The target is a helix-turn-helix protein from Thiovulum sp. ES.

Target sequence: MENREENLVKKTCRELGITQKELAEKIGVKPESLNSSLSRGKISNQTKKSLEMLSEINNLSRIIESYNFIEDKILDIVKSKKKITNY

Starting minibinder sequence: SLAAFVALAAEARAKYELGKRLYERLNELIDELEDDEGNEVLRRAKRLRKKAKKALKDFEETIEEAEEEIKNQ

Predicted structure:
């Protein structure tokens, strides 16, 4: 049986592209405390919610980046239609 | 710590509000495309809108729970 807390922390690090040390810093715990919680297989509810918020911030950031590309495409099309169409 | 949790919740709220503004803008862009644009760009915009709507809903739930926890200490 896999350690649930290890999976959640590992998953979050992977999604954000950061180390466990960096993750611990972002959620305001010492790396030793995060690593110790993984060994016991239990994390606090507050830590779990912090991981969820970080994951959702990352997801929304990716969506915002995709939006920028779509806006650029629309502006390119509008610009193209304003120019000589029989060109 | 509580201070770190509070700071993270504030960052989450700010990102959520930004996402809402972009979602509204995305809807405006889709309306412009339906009158004047080909299917490919429109399909991509609509797919992104669907993802944004789900992300915002999930995010709102998480933020509300975090803010309630802060209120209760």
């Amino acid at each position: 049986m896999e350690n649930r807390e290890e999976n959640l922390v590992k998953k979050t690090c992977r999604e954000l592209g950061i180390t466990q040390k960096e993750l611990a810093e972002k959620i305001g715990v010492k790396p030793e405390s995060l690593n110790s919680s993984l060994s016991r297989g239990k994390i606090s509810n507050q830590t779990k919610k912090s991981l969820e918020m970080l994951s959702e911030i990352n997801n929304l950031s990716r969506i915002i980046e995709s939006y920028n590309f779509i806006e650029d495409k629309i502006l390119d099309i509008v610009k193209s239609k304003k120019k000589i169409t029989n060109y | 710590s509580l201070a770190a949790f509070v700071a993270l919740a504030a960052e989450a709220r700010a990102k959520y509000e930004l996402g809402k503004r972009l979602y509204e803008r995305l809807n405006e862009l889709i309306d412009e495309l339906e009158d004047d644009e080909g299917n490919e760009v429109l399909r991509r915009a609509k797919r992104l809108r669907k993802k944004a709507k789900k992300a915002l809903k999930d995010f709102e739930e998480t933020i509300e729970e975090a803010e309630e926890e802060i209120k209760n200490q």

All structures and outcomes here are computed predictions, and none has been tested by experiment.

Q: Does F5A/E37A/L56Y impair the starting design's binding to the target?

A: Yes, predicted binding is greatly impaired. In the binder, Phe5 on helix 1 lies against target Gln46, Lys49 and Met53, Leu56 on helix 2 meets target Leu60, and the loop residue Glu37 has no lasting contact. The variant cannot be placed reliably on the target. Losing the ring at position 5 or crowding position 56 could be responsible, but this round cannot separate the mutations.

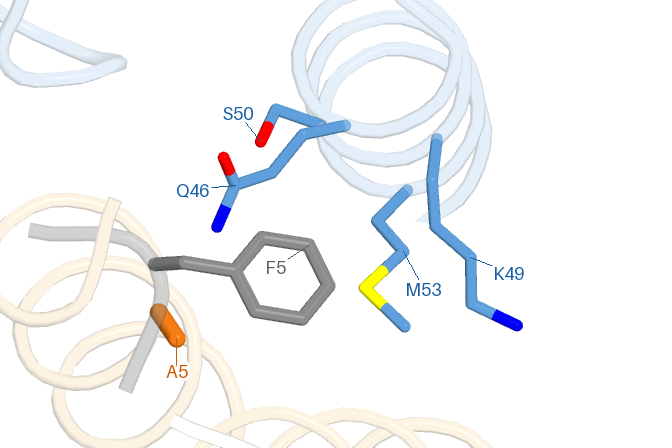
F5A is shown with target Gln46, Lys49, Ser50 and Met53, with the old side chain gray, the new one orange and target residues blue. The close-ups each come from a single predicted structure, whose polar contacts are dashed; the discussion ignores those that don't recur across predictions.

Q: How is binding affected by L48I?

A: Very negatively, the prediction says. Leu48, on binder helix 2, nestles against target Ile63, Ser66 and Tyr67, whereas isoleucine yields no dependable complex. Isoleucine is the same size but branches closer to the backbone, which suggests that shape matters here as well as hydrophobicity.

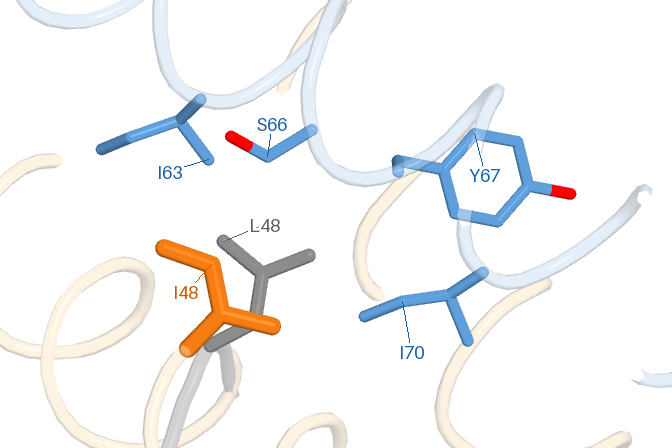
L48I is overlaid on the earlier complex, beside target Ile63, Ser66, Tyr67 and Ile70.

Q: Would ordering T62I give me a better binder than I have now?

A: No, it is predicted to be much worse. Thr62, on binder helix 2, touches target Met53 and Glu56 and hydrogen bonds to the latter. Isoleucine has no hydroxyl and would put a larger nonpolar group beside that carboxylate, which may be why the variant finds no clear placement.

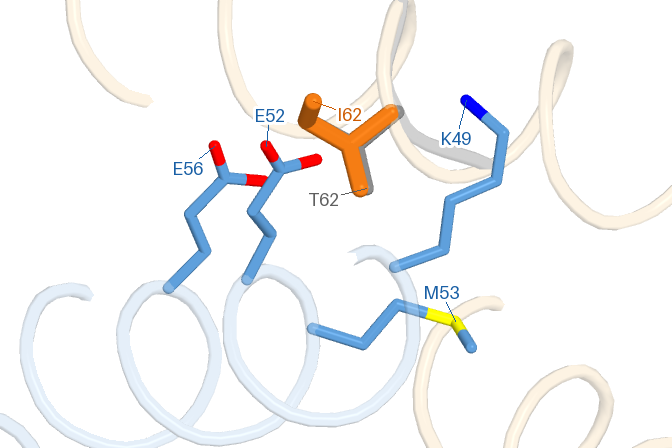
T62I is overlaid on the earlier complex, beside target Lys49, Glu52, Met53 and Glu56.

Q: What is the expected binding outcome of V41I relative to the best design so far?

A: Binding is expected to be comparable. Val41, on binder helix 2, contacts target Ile74 and Ile77, and isoleucine also reaches Ile70 and Lys73. There seems to be room for the extra carbon but no clear benefit, so valine stays.

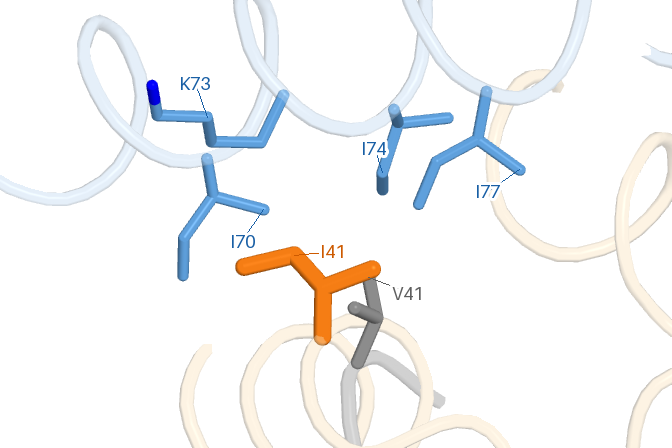
V41I is shown with target Ile70, Lys73, Ile74 and Ile77.

Q: Does R25L impair binding to the target?

A: No; predicted binding is left about the same. Arg25, on binder helix 1, leans on target Tyr67 and forms a salt bridge with Glu71. Leucine keeps only the tyrosine contact, so the charge pair appears dispensable. With nothing gained, the starting design remains the best design so far.

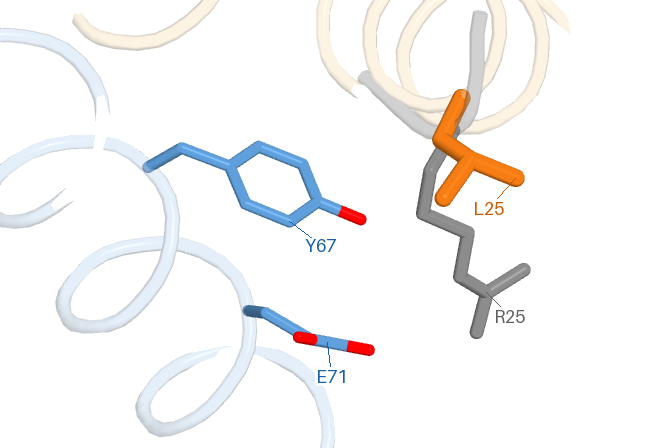
R25L is shown with target Tyr67 and Glu71.

Q: How is binding affected by L2F?

A: Positively, with a large predicted gain. Leu2, at the start of binder helix 1, only grazes target Gln46, and phenylalanine does the same, so the contacts do not explain the improvement. L2F is carried forward.

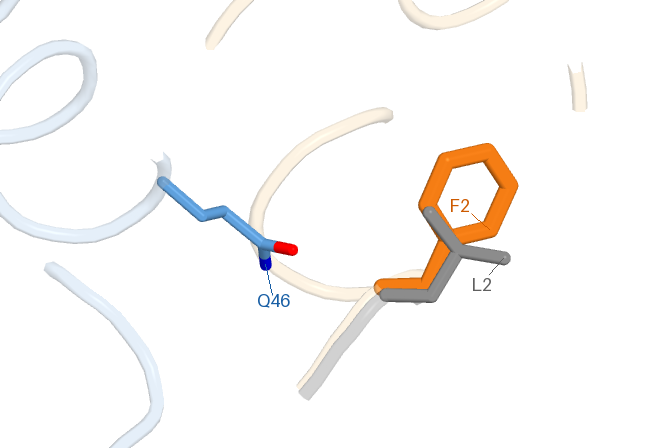
L2F is shown with target Gln46.

Q: Would ordering L8M give me a better binder than I have now?

A: No, a far worse one is predicted. Leu8, on binder helix 1, sits against target Ser50, Met53 and Leu54. Methionine keeps these neighbors and reaches Ile27, while binder Ala9 loses its contact with target Met53. The longer, more flexible chain may seat the helix less well even though it touches more of the target.

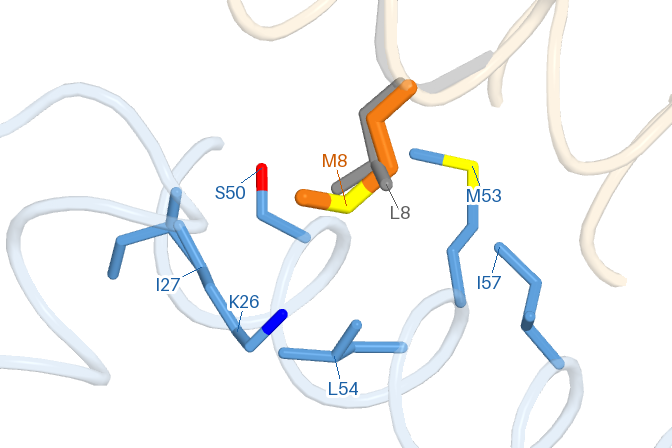
L8M is shown with target Lys26, Ile27, Ser50, Met53, Leu54 and Ile57.

Q: What binding outcome should I expect from E11D/G19A/L29I?

A: Binding is expected to fall far below that of the best design so far. Along binder helix 1, Glu11 rests on target Ile57, Gly19 brushes Leu60, and Leu29 meets Tyr67 and Ile74. The variant has no trustworthy bound arrangement. A shorter acid, an added methyl group or a shifted branch could each disturb the fit, and none is tested alone.

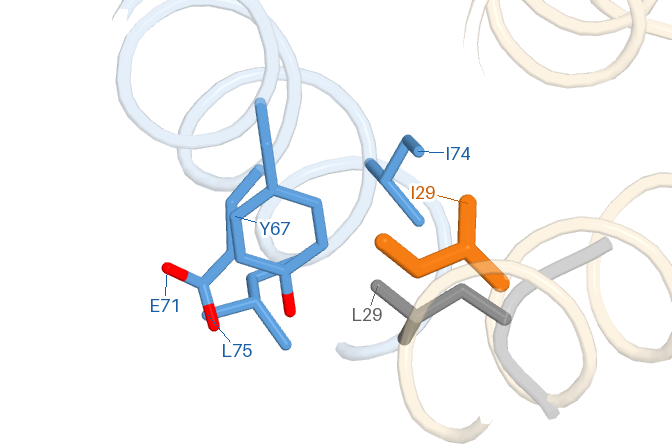
L29I is overlaid on the earlier complex, beside target Tyr67, Glu71, Ile74 and Leu75.

Q: Does K15S/L33Y/A66I impair binding?

A: Yes, modelled binding is severely impaired. On binder helix 1, Lys15 lies along target Leu60 and hydrogen bonds to Ser61, while Leu33 meets target Ile74 and Ile77. Ala66, on helix 2, touches target Met53. The new contacts are too uncertain to read. Serine lacks lysine's reach and the other mutations add bulk, so several causes are plausible.

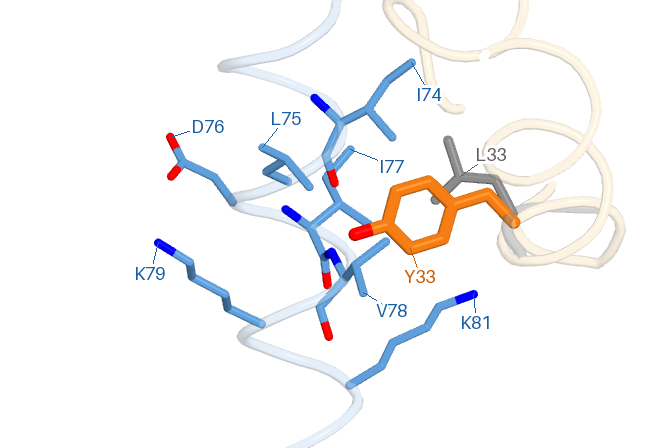
L33Y is overlaid on the earlier complex, near target Ile74, Ile77, Val78 and Lys81.

Q: How is binding affected by E65R?

A: Negatively, according to the prediction. Glu65, on binder helix 2, is in light contact with target Lys49. With arginine the binder docks differently, and position 65 skims target Leu75 and Val78 instead. A positive charge near Lys49 may disfavor the original arrangement.

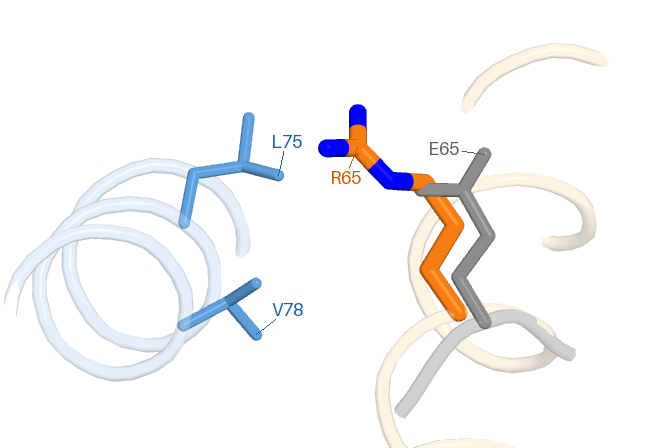
E65R is shown with target Leu75 and Val78, with the old binder overlaid on the new complex.

Q: Would ordering Y16K/R44H/E69R give me a better binder?

A: No, it is computed to be much worse. Binder position 16 on helix 1 and position 44 on helix 2 keep their faint contacts with target Leu60 and Ile70, respectively. Glu69, on helix 2, forms a salt bridge with target Lys49, whereas arginine merely brushes Gln46. Binder Ala9 and Ala12 also lose target Met53, and binder Leu18 loses Ile64. Charge reversal near Lys49 is again a suspect, though it is not isolated here.

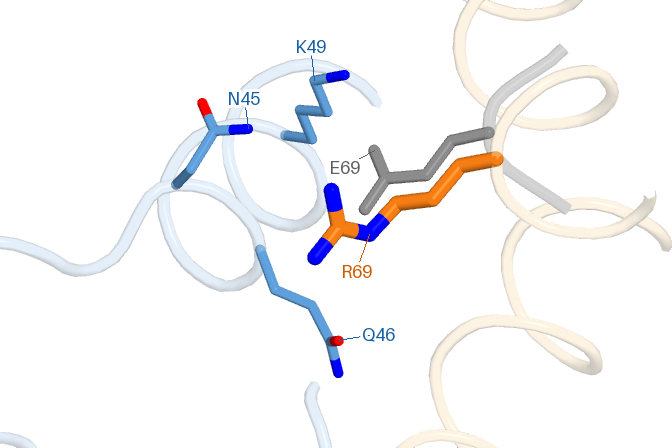
E69R is shown with target Asn45, Gln46 and Lys49.

Q: What is the expected outcome of L18Y/D36E/F59L relative to the best design so far?

A: Binding is expected to improve. Tyr18, on binder helix 1, keeps leucine's contact with target Ile64. In the binder's loop, Asp36 hardly reaches target Ile77 and Lys81, but the longer glutamate forms a salt bridge with Lys81. On helix 2, Phe59 spans target Glu56, Ile57 and Leu60, while leucine retains only Glu56, and binder Thr62 no longer packs against that residue. The salt bridge may help, but no single mutation can take the credit. All three are carried forward.

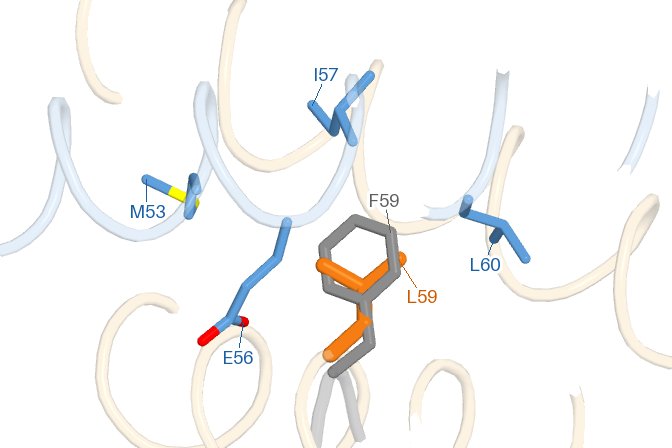
F59L is shown with target Met53, Glu56, Ile57 and Leu60.

Q: Does E34Y/N39D/A66M impair binding?

A: No; computed binding is essentially intact. In the binder's loop, position 34 loses a slight contact with target Lys81, and position 39 still grazes Ile77. On helix 2, Met66 keeps alanine's contact with target Met53 and adds Lys49. Met53 gains binder Leu59 and Ile63 but loses Phe5 and Ala9. Binder Glu69 settles against target Lys49, while binder Ser1 loses its backbone hydrogen bond to Gln46. The gains and losses may cancel, and the mutations are not kept.

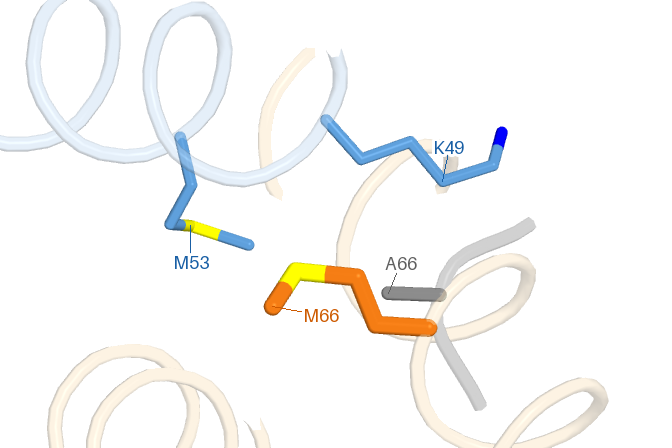
A66M is shown with target Lys49 and Met53.

Q: How is binding affected by A12F?

A: Negatively, as modelled. Ala12, on binder helix 1, touches target Ile57, and phenylalanine extends to Met53 and Leu54 as well. Binder Leu59 gains target Ile57, but binder Ser1 loses its hydrogen bond to Gln46 and binder Lys15 comes away from Leu60. The large ring may fit only by shifting the helix.

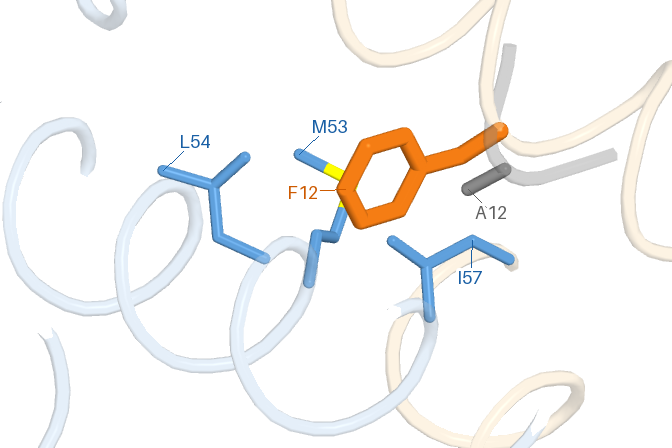
A12F is shown with target Met53, Leu54 and Ile57.

Q: Would ordering L22V/R44K/L59W give me a better binder than I have now?

A: No, the prediction is for a much worse binder. Leu22, on binder helix 1, bridges target Ile64 and Tyr67, but the shorter valine reaches only Tyr67. On helix 2, Arg44 skims target Phe69 and Ile70, and lysine only Ile70. Trp59 keeps target Glu56 and adds Glu52, while binder Thr62 loses Glu52, Met53 and its hydrogen bond to Glu56. A gap at position 22 and crowding at 59 are both possible causes.

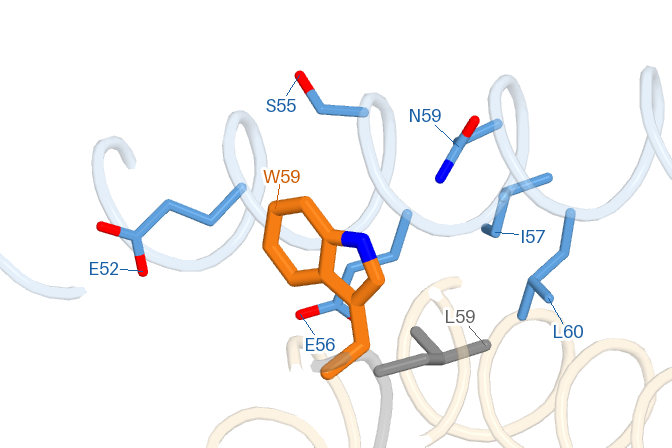
L59W is shown with target Glu52, Ser55, Glu56, Ile57, Asn59 and Leu60.

Q: What binding outcome should I expect from L29Q?

A: Binding is expected to be weaker than that of the best design so far. Leu29, on binder helix 1, rests on target Ile74. With glutamine the binder relocates, bringing this position against target Met53 and Glu56. A polar amide probably suits the hydrophobic surface around Ile74 poorly.

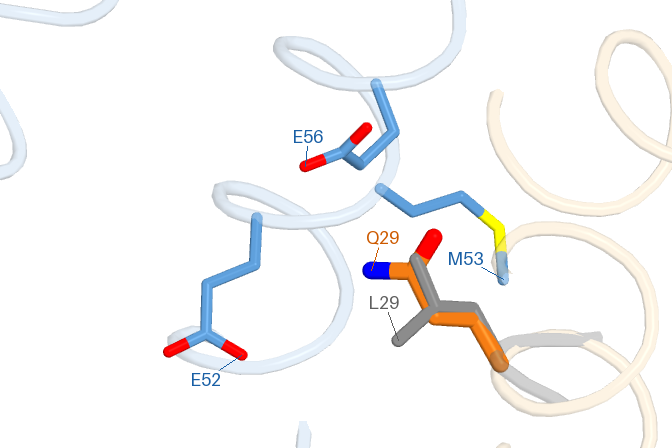
L29Q is shown with target Glu52, Met53 and Glu56, with the old binder overlaid on the new complex.

The best design overall carries L2F/L18Y/D36E/F59L. It is predicted to bind far better than the starting design, and its interface is modelled with confidence.

Final sequence: SFAAFVALAAEARAKYEYGKRLYERLNELIDELEDEEGNEVLRRAKRLRKKAKKALKDLEETIEEAEEEIKNQ

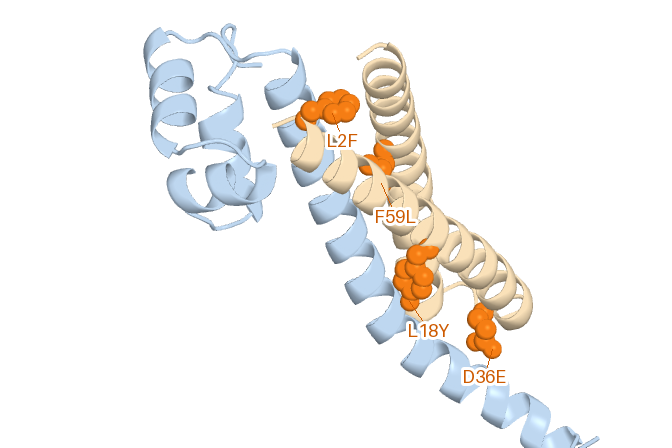
The final complex is shown with the target pale blue, the binder pale orange and the side chains that differ from the start as orange spheres.

The predictions favor a binder whose two helices cover the target's long hydrophobic stripe from Met53 to Ile77. Binder Phe5 and Leu8 cover the Met53 end, with a small alanine at position 12 facing target Ile57. Binder Leu22, Leu26 and Leu48 surround target Tyr67, and binder Leu29, Leu33 and either valine or isoleucine at 41 meet target Ile74. Phe2 is favored for reasons the contacts leave open, and Tyr18, Glu36 and Leu59 are favored as a set.

Among polar contacts, the favored design pairs binder Thr62 with target Glu56, Lys15 with target Ser61 and Glu36 with target Lys81, and it keeps acidic side chains near target Lys49. The predictions argue against arginine near that lysine, isoleucine in place of binder Thr62, glutamine at 29 and a bulky ring at 12. At binder positions 8 and 48, they favor leucine even over its close relatives, methionine and isoleucine respectively.